The site on this target, a SiaC family regulatory phosphoprotein domain-containing protein from unclassified Candidatus Cloacimonadota, mixes several kinds of chemistry. Small hydroxyl-bearing side chains and exposed backbone lie beside a hydrophobic patch, with a lysine and several acids nearby. A binder has to cover the greasy surface without leaving polar groups stripped of water and unpaired.

Target sequence: MEPYILTATKYTPYIELDLNMGTLKIIGDSYPENALELYQPLFTKIDVYFAEKIQILDIYLQIDYLNTSSSKMLIDFFTKLSEYFDKGNQISAIWKYPEDDEDYREQCMMFLEEAHFPYQLVGSAY

The starting design, a 64-residue minibinder: MSIIEEFFAEFKDIDPEDQQEIQELIENGETDEAAQLLDRVGAKKEATRQIILRLFLKIIKEQQ

A model of the two together, with the target as the first chain:
Amino acid sequence: MEPYILTATKYTPYIELDLNMGTLKIIGDSYPENALELYQPLFTKIDVYFAEKIQILDIYLQIDYLNTSSSKMLIDFFTKLSEYFDKGNQISAIWKYPEDDEDYREQCMMFLEEAHFPYQLVGSAY
Amino acid sequence: MSIIEEFFAEFKDIDPEDQQEIQELIENGETDEAAQLLDRVGAKKEATRQIILRLFLKIIKEQQ
């Protein structure tokens, strides 16, 4: 099974979903003209992944900026992941952010504070 | 006054016609469309965008 990969652009992040490994990586800024078009195919594959049996998904995020529509998609996604976690799936997330951006750190916390799955929010100098 | 009306009553960062359209979309449950409209019209301050995202979270939580 080939991983699902979207190459980063100036406006959209690198996305890698490897369902054999049970990993999701999203790396880069998200300024899509149509966030639904960018993210819905990814979310559909993840919905199918969790549909038939208990699964593992480890999520790595290194995103420095999300426009409002991307943020809304992520909020919806984390809500759905929490539902999957409640059903017994093994889900975790690590979100790496620029350590000197307090406003962005607060936004990351806003997305994660209602998550039911374990997560780490990691400040880094990059 | 609803939480949404109270939220927008103090906003001066977004043109009033755009603000009204965003508010109507949110009140109709069209939060994805509201987020897209905000991306197109933009807020002058990042703090404004963060407050709107907090409103989206509150709406989603109340629907559960």

The binder meets the target with its third and fourth helices. Each candidate makes swaps in the parent sequence, the best binder so far, and is compared with it. All structures and outcomes here come from computational prediction, and none has been measured.

## Candidate 1: Asp32Ile and Phe56Tyr

Binder Asp32, in helix 3, forms a salt bridge with target Lys72 but also sits near the like-charged target Asp76. Phe56, in helix 4, rests against the same lysine. The variant is thought to be less able to bind the target. It has no reliably modelled pose, so its contacts are unknown. Removing the repulsion may not make up for losing the salt bridge, or the added hydroxyl may fit poorly.

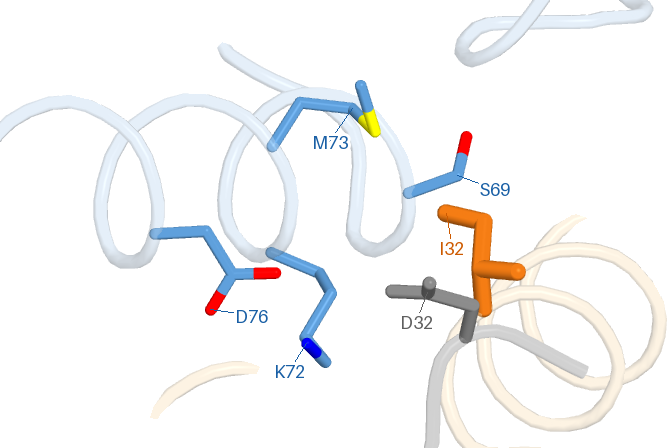
Asp32Ile near target Ser69, Lys72, Met73 and Asp76, with the old side chain gray, the new one orange and target residues blue. Throughout, dashed lines are the polar contacts of just the one model drawn; the discussion ignores those that don't recur across predictions.

## Candidate 2: Phe56Tyr and Lys58Ser

Phe56 lies against target Lys72, while Lys58, also in helix 4, has no lasting contact. Predicted binding goes down sharply, and the pose is uncertain. Tyr56 is common to both candidates so far, which suggests that its hydroxyl is unwelcome, though serine could also weaken the helix.

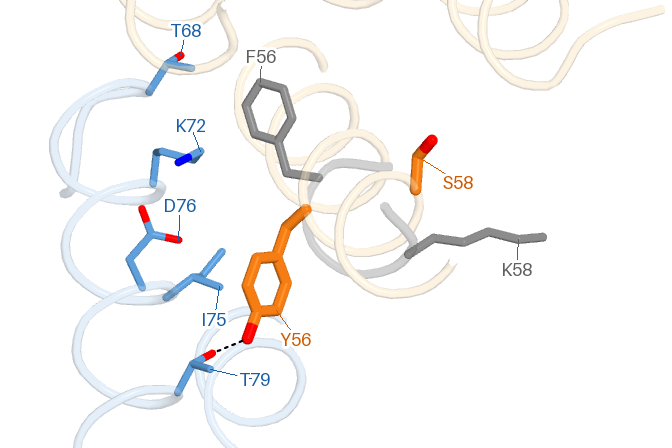
Phe56Tyr and Lys58Ser with target Thr68, Lys72, Ile75, Asp76 and Thr79.

## Candidate 3: Leu53Asp and Ile60Thr

In helix 4, Leu53 nestles against target Ser71, Gln107 and Met110, and Ile60 against target Ile75. The variant is modelled as a compromised binder, with no dependable placement. Both swaps make a hydrophobic contact polar, and burying an aspartate would probably be especially costly.

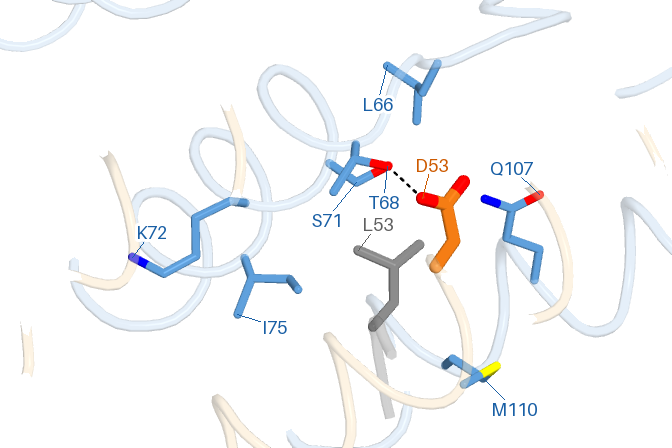
Leu53Asp among target Leu66, Thr68, Ser71, Lys72, Ile75, Gln107 and Met110.

## Candidate 4: Asp32Ser and Lys61Ile

Asp32 pairs with target Lys72, and Lys61, near the end of helix 4, pairs with target Glu114. Predicted binding suffers, and no clear pose emerges. Neither replacement can form a salt bridge, a plausible cause, although the two losses cannot be separated.

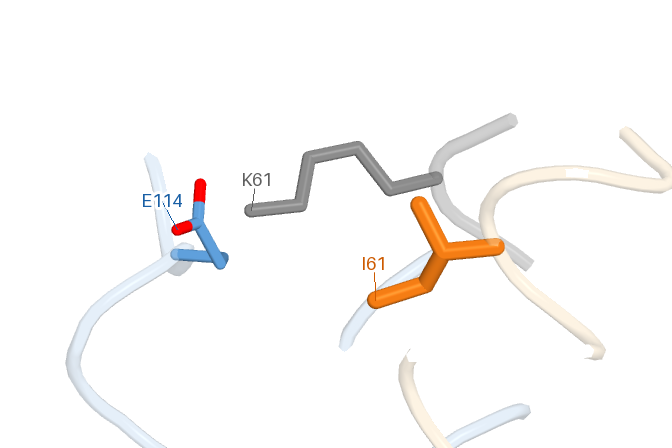
Lys61Ile and target Glu114, with the variant overlaid on the parent's pose.

## Candidate 5: Gln36Val and Leu57Met

Gln36, in helix 3, only grazes target Asn34 and Ser69, while Leu57, in helix 4, contacts target Ile75 and Met110. Binding is expected to deteriorate. Val36 brushes target Glu33 and Ser69, and Met57 keeps Ile75 but loses Met110. Flexible methionine may cover the hydrophobic patch less well than leucine, and valine is also less suited to a helix than glutamine.

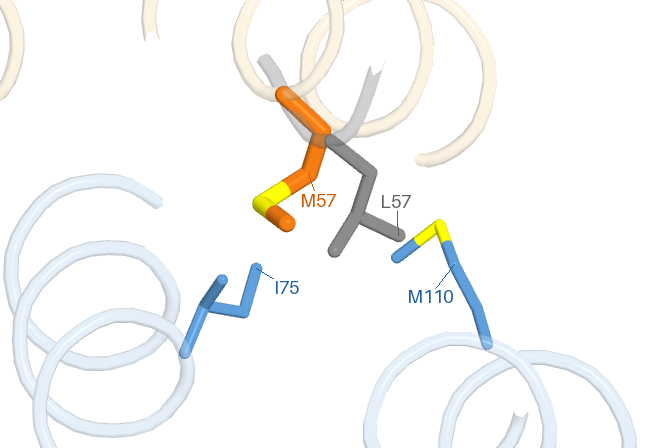
Leu57Met beside target Ile75 and Met110.

## Candidate 6: Ala35Glu and Asp39Glu

In helix 3, Ala35 sits against target Thr68, Ser69 and Lys72. Asp39 hydrogen-bonds to target Asn67 and Ser69 and to the backbone of Thr68 and Ser69. The swaps are predicted to impair binding severely, leaving no trustworthy pose. Asp39 appears to cap the start of a target helix, an arrangement that one extra methylene could spoil. Glutamate may also be too large for position 35.

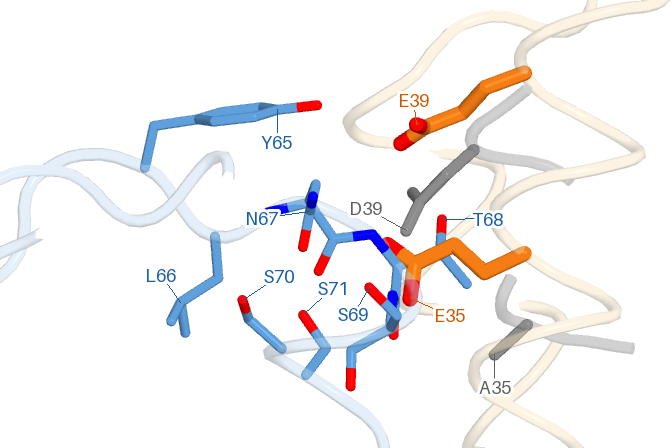
Asp39Glu and Ala35Glu by target residues Tyr65 through Ser71, with the variant overlaid on the parent's pose.

## Candidate 7: Asp32Ile and Gln50Ala

Asp32 is a partner of target Lys72, and Gln50, in helix 4, makes only glancing contact with target Asp103, Gln107 and Met110. Modelling leaves this variant less able to bind and its position unresolved. Since Gln50 touches so little, the lost salt bridge is the likelier cause, in keeping with candidates 1 and 4.

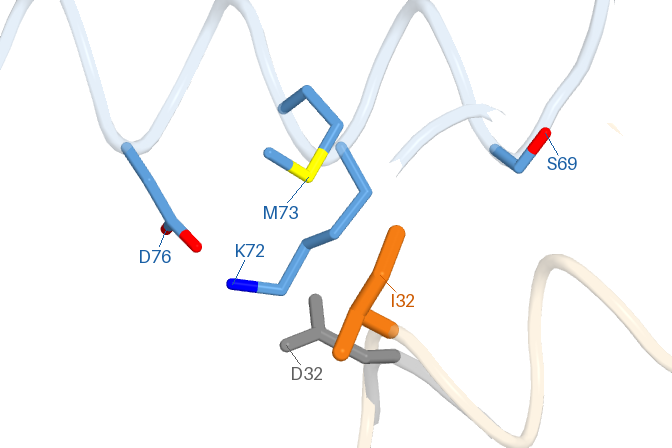
Asp32Ile with target Ser69, Lys72, Met73 and Asp76.

## Candidate 8: Gln50Arg and Lys61Leu

Gln50 skims the target around Gln107, and Lys61 bridges to target Glu114. Predicted binding stays about where it was, so the parent sequence is kept.

Arg50 forms a salt bridge with target Asp101, and Leu61 meets target Ile75 and Met110. The binder shifts, bringing Arg54 to target Asp103 and both Leu53 and Phe56 to target Thr68. Meanwhile Arg49 loses its packing with target Tyr65 and its bond to the Leu66 backbone, and Leu53 leaves target Ser71. The gains and losses seem to cancel.

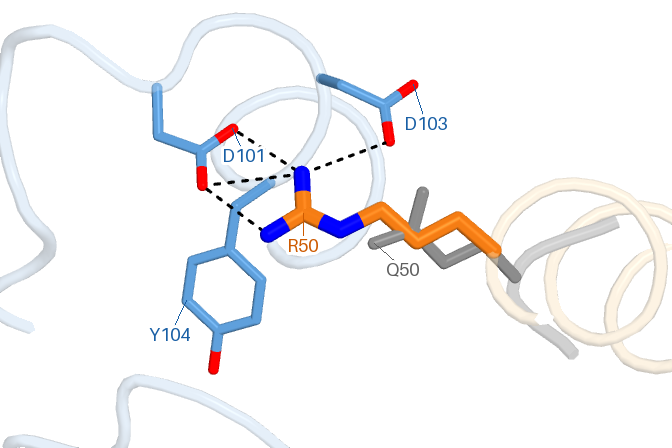
Gln50Arg near target Asp101, Asp103 and Tyr104, with the old binder overlaid on the new pose.

## Candidate 9: Asp32Pro and Gln36Lys

Asp32 holds target Lys72, while Gln36 lightly touches target Asn34 and Ser69. In the prediction this is a badly compromised binder with no settled pose. Proline removes the salt bridge and may distort helix 3, and Lys36 adds positive charge near a target lysine.

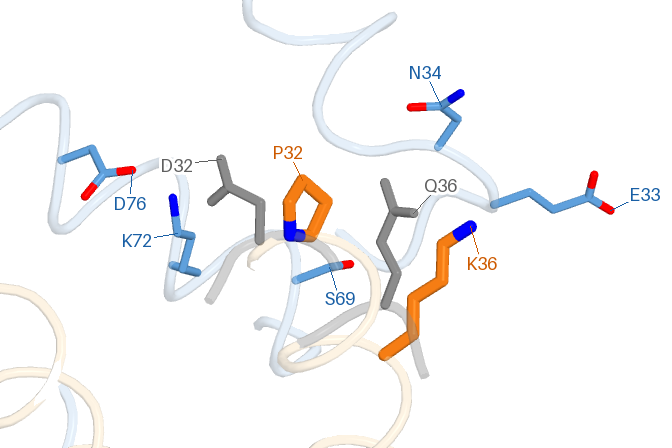
Asp32Pro and Gln36Lys with target Glu33, Asn34, Ser69, Lys72 and Asp76.

## Candidate 10: Leu38Ile and Ala43Pro

Leu38, in helix 3, leans on target Thr68. Ala43 lies in the loop between helices 3 and 4 and has no regular contact with the target. Predicted binding improves greatly, and this becomes the parent sequence.

Ile38 still touches Thr68 and Pro43 stays off the target, but the binder resettles. Phe56 gains target Thr68, Leu57 reaches target Phe111, and Lys58 meets target Met110. Leu53 gives up Met110, and Arg49 loses its Tyr65 packing and its bond to the Leu66 backbone. Lys61 now pairs with target Glu113. The swapped residues' own contacts do not explain the gain. A stiffer loop or altered packing between the helices may present helix 4 better, but neither swap can be credited alone.

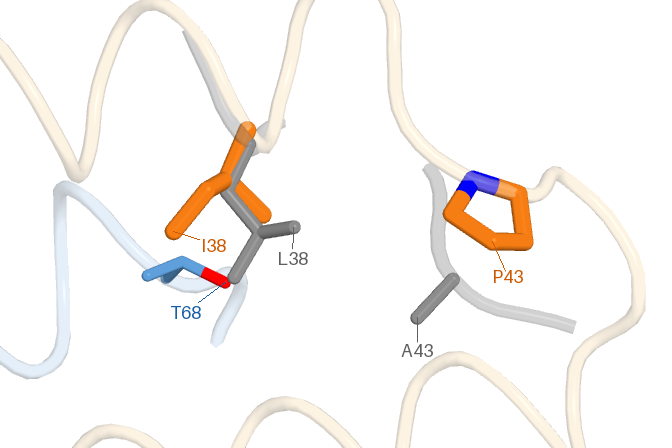
Leu38Ile and Ala43Pro, shown with target Thr68.

## Candidate 11: Arg49Ile and Lys61Ala

Arg49, in helix 4, hydrogen-bonds to target Tyr65. Lys61 bonds to the backbone of target Met110 and forms a salt bridge with Glu113. Binding is expected to deteriorate markedly.

Ile49 lies against target Gln107, and Ala61 makes no consistent contact. As the pose moves, Ala35, Asp39 and Gln50 gain packing with target Lys72, Ser69 and Met110 respectively, but Leu57 loses Phe111 and Lys58 loses Met110. Removing polar anchors from both ends of helix 4 probably lets it slip.

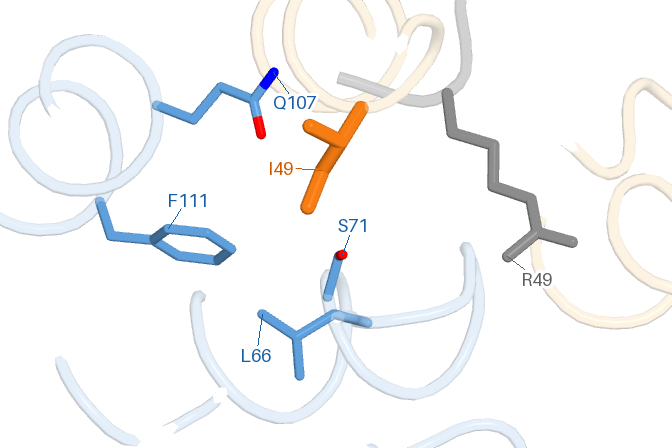
Arg49Ile near target Leu66, Ser71, Gln107 and Phe111, with the old binder overlaid on the new pose.

## Candidate 12: Gln50Met and Leu53His

In this parent, Gln50 rests on target Tyr65, and Leu53 on target Thr68 and Gln107. The pair is predicted to impair binding greatly. Met50 scarcely reaches Tyr65. His53 contacts target Leu66 and hydrogen-bonds to Ser71 and Gln107, while Leu57 gains target Ile75. The added contacts do not account for the result. Perhaps the new bonds fail to repay the cost of burying a polar ring, or the loosened Tyr65 contact matters.

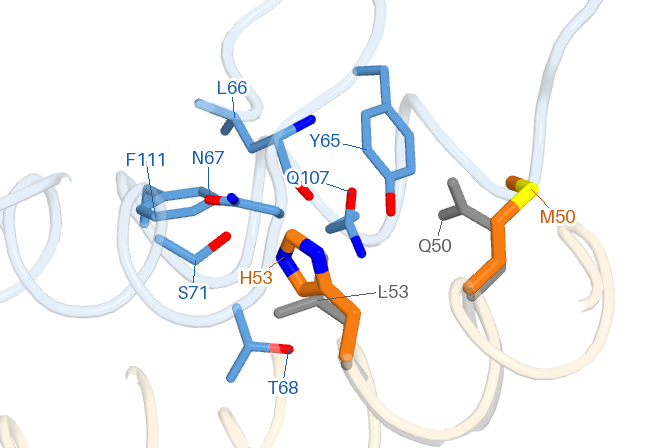
Leu53His and Gln50Met among target Tyr65, Leu66, Asn67, Thr68, Ser71, Gln107 and Phe111.

## Candidate 13: Ala35Phe and Ile60Trp

Ala35 fits against target Thr68 and Ser69, and Ile60 now touches target Lys72. The variant is thought to be far less able to bind, and no credible pose is found. Either large aromatic ring could hold the binder's helices away from the target.

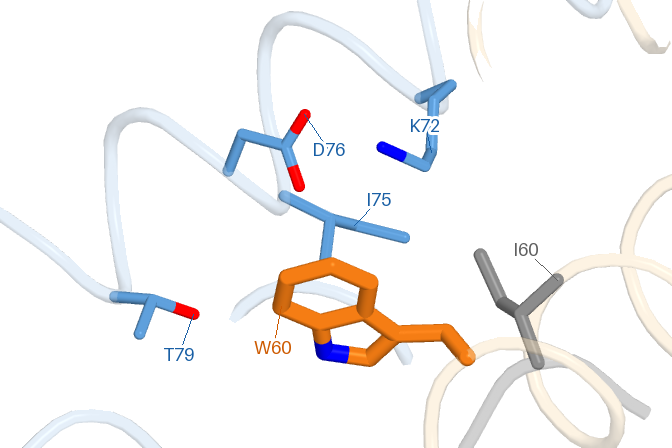
Ile60Trp beside target Lys72, Ile75, Asp76 and Thr79.

## Candidate 14: Ala35Ile and Arg49Glu

Ala35 adjoins target Thr68 and Ser69, and Arg49 bonds to target Tyr65. Computed binding drops steeply, and the pose is undetermined. A branched side chain probably crowds position 35, while the charge reversal puts an acid on a helix that faces a largely acidic region.

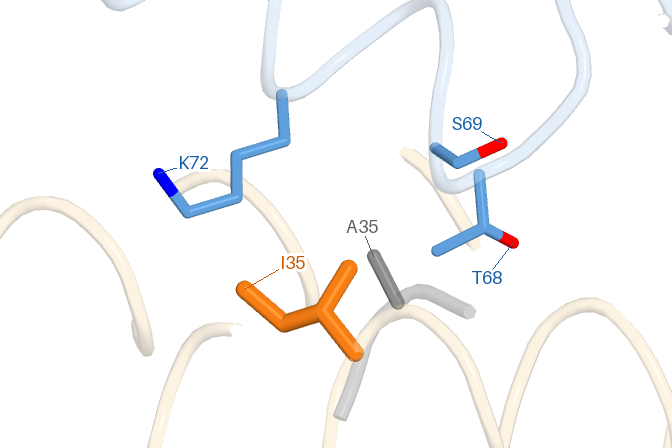
Ala35Ile against target Thr68, Ser69 and Lys72.

## Candidate 15: Asp32Thr and Ala35Leu

Asp32 both lies against and pairs with target Lys72, and Ala35 abuts target Thr68 and Ser69. The variant is modelled as a severely compromised binder that cannot be placed with confidence. It combines two recurring suspects, loss of the acid at 32 and extra bulk at 35.

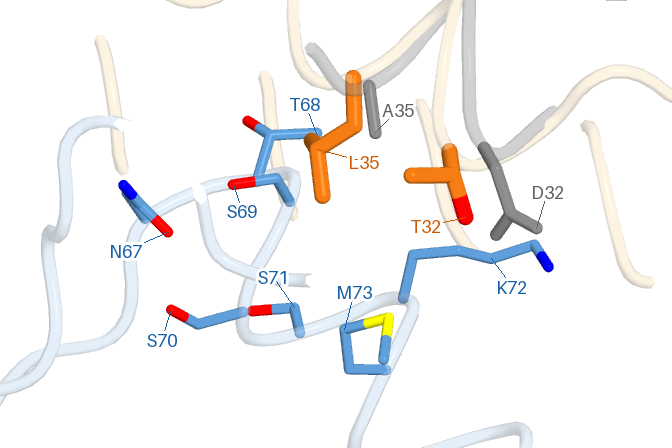
Ala35Leu and Asp32Thr by target residues Asn67 through Met73, with the variant overlaid on the parent's pose.

## Candidate 16: Arg40Glu and Ile60Val

Arg40, in helix 3, has no persistent target contact, and Ile60 touches target Lys72. Predicted binding improves, and this candidate becomes the parent sequence.

Glu40 also stays clear of the target, and Val60 keeps the Lys72 contact. Elsewhere, Ala35 gains Lys72, Gln36 bonds to the backbone of target Glu33, and Arg54 forms a salt bridge with target Glu106. Valine, smaller but still nonpolar, may allow a closer approach, or Glu40 may alter the binder's internal charge balance. Their contributions cannot be told apart.

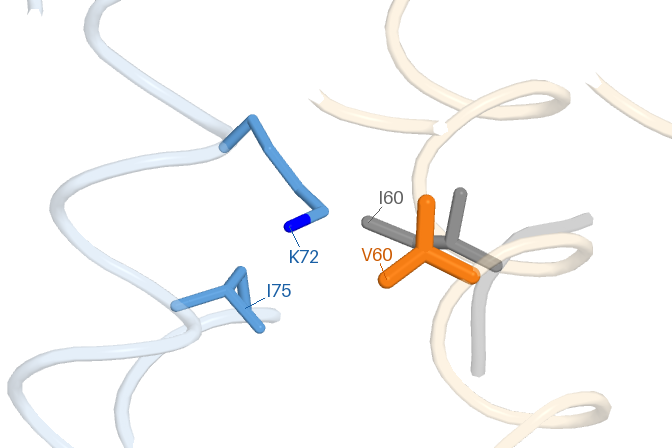
Ile60Val next to target Lys72 and Ile75.

## Candidate 17: Ala35Gln and Lys61Leu

Ala35 is tucked against target Thr68, Ser69 and Lys72, while Lys61 engages target Glu113 and the Met110 backbone. Binding is expected to deteriorate sharply, with no well-defined pose. Leu61 was tolerated in candidate 8, which points toward crowding by Gln35, although that earlier result involved a different parent and partner swap.

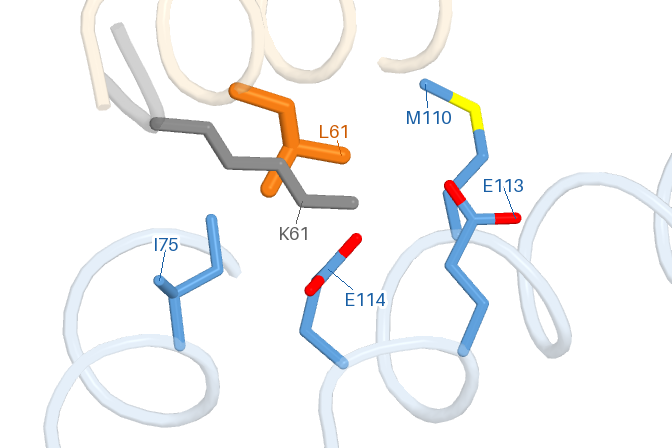
Lys61Leu with target Ile75, Met110, Glu113 and Glu114.

## Candidate 18: Arg49His and Leu53Ile

Arg49 both hydrogen-bonds to and lies along target Tyr65, and Leu53 contacts target Thr68 and Gln107. The swaps are predicted to impair binding. His49 keeps the hydrogen bond but loses the packing, and Ile53 touches target Asn67 and Thr68 while leaving Gln107. Reach and shape seem to matter here, even when the general chemistry is preserved.

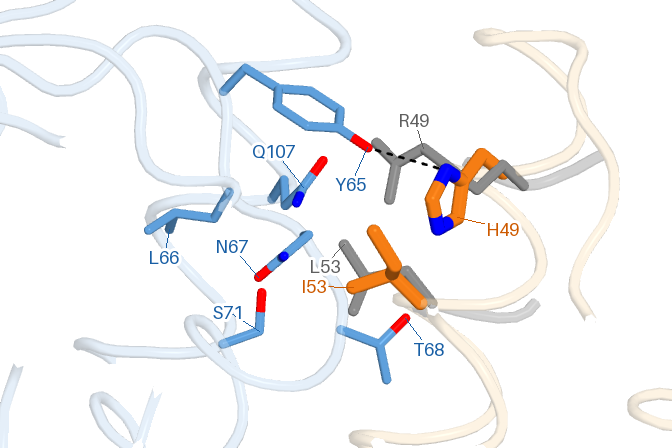
Leu53Ile and Arg49His with target Tyr65, Leu66, Asn67, Thr68, Ser71 and Gln107.

## The resulting design

The best design overall is candidate 16, which carries Leu38Ile, Arg40Glu, Ala43Pro and Ile60Val. It is predicted to bind far better than the starting design, and its interface is modelled with confidence.

Final sequence: MSIIEEFFAEFKDIDPEDQQEIQELIENGETDEAAQLIDEVGPKKEATRQIILRLFLKIVKEQQ

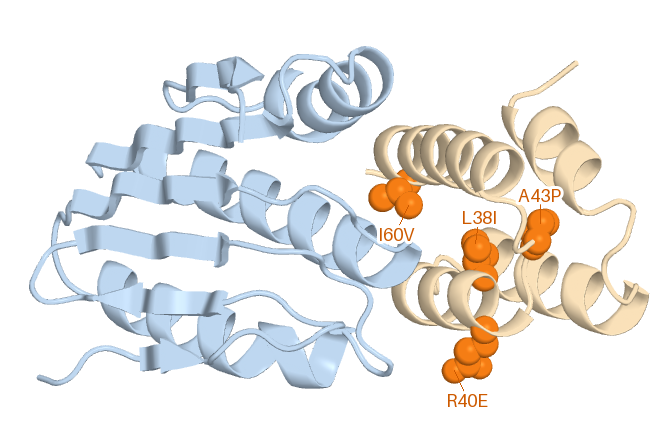
The final complex, with the target pale blue, the binder pale orange and side chains that differ from the start as orange spheres.

## What this target wants

On binder helix 3, the predictions favor a close fit around target Asn67 through Lys72. Aspartate at 39 bonds to side chains and backbone there, aspartate at 32 pairs with Lys72 despite nearby Asp76, and Thr31 bonds to the same lysine. Alanine at 35 and isoleucine at 38 supply compact packing against Thr68. Every candidate that replaced Asp32 or enlarged Ala35 is predicted to bind worse.

On helix 4, they favor a nonpolar middle flanked by long, basic side chains. Leu53 and Phe56 cover target Thr68, Leu57 meets Ser71, Met110 and Phe111, and Val60 rests on Lys72. Arg49 holds target Tyr65, Arg54 pairs with Glu106, and Lys61 pairs with Glu113, though 61 may be the more negotiable position. Just beyond the helix, Gln64 bonds to target Asp76.

The predictions argue against polar residues at 53, tyrosine at 56, threonine or tryptophan at 60, and shortening Arg49 or lengthening Asp39. All swaps were made in pairs, so each single-position preference is an inference. Both predicted gains combine a conservative hydrophobic swap at the interface with a change away from it, which favors keeping the polar anchors and making small adjustments to how the helices sit.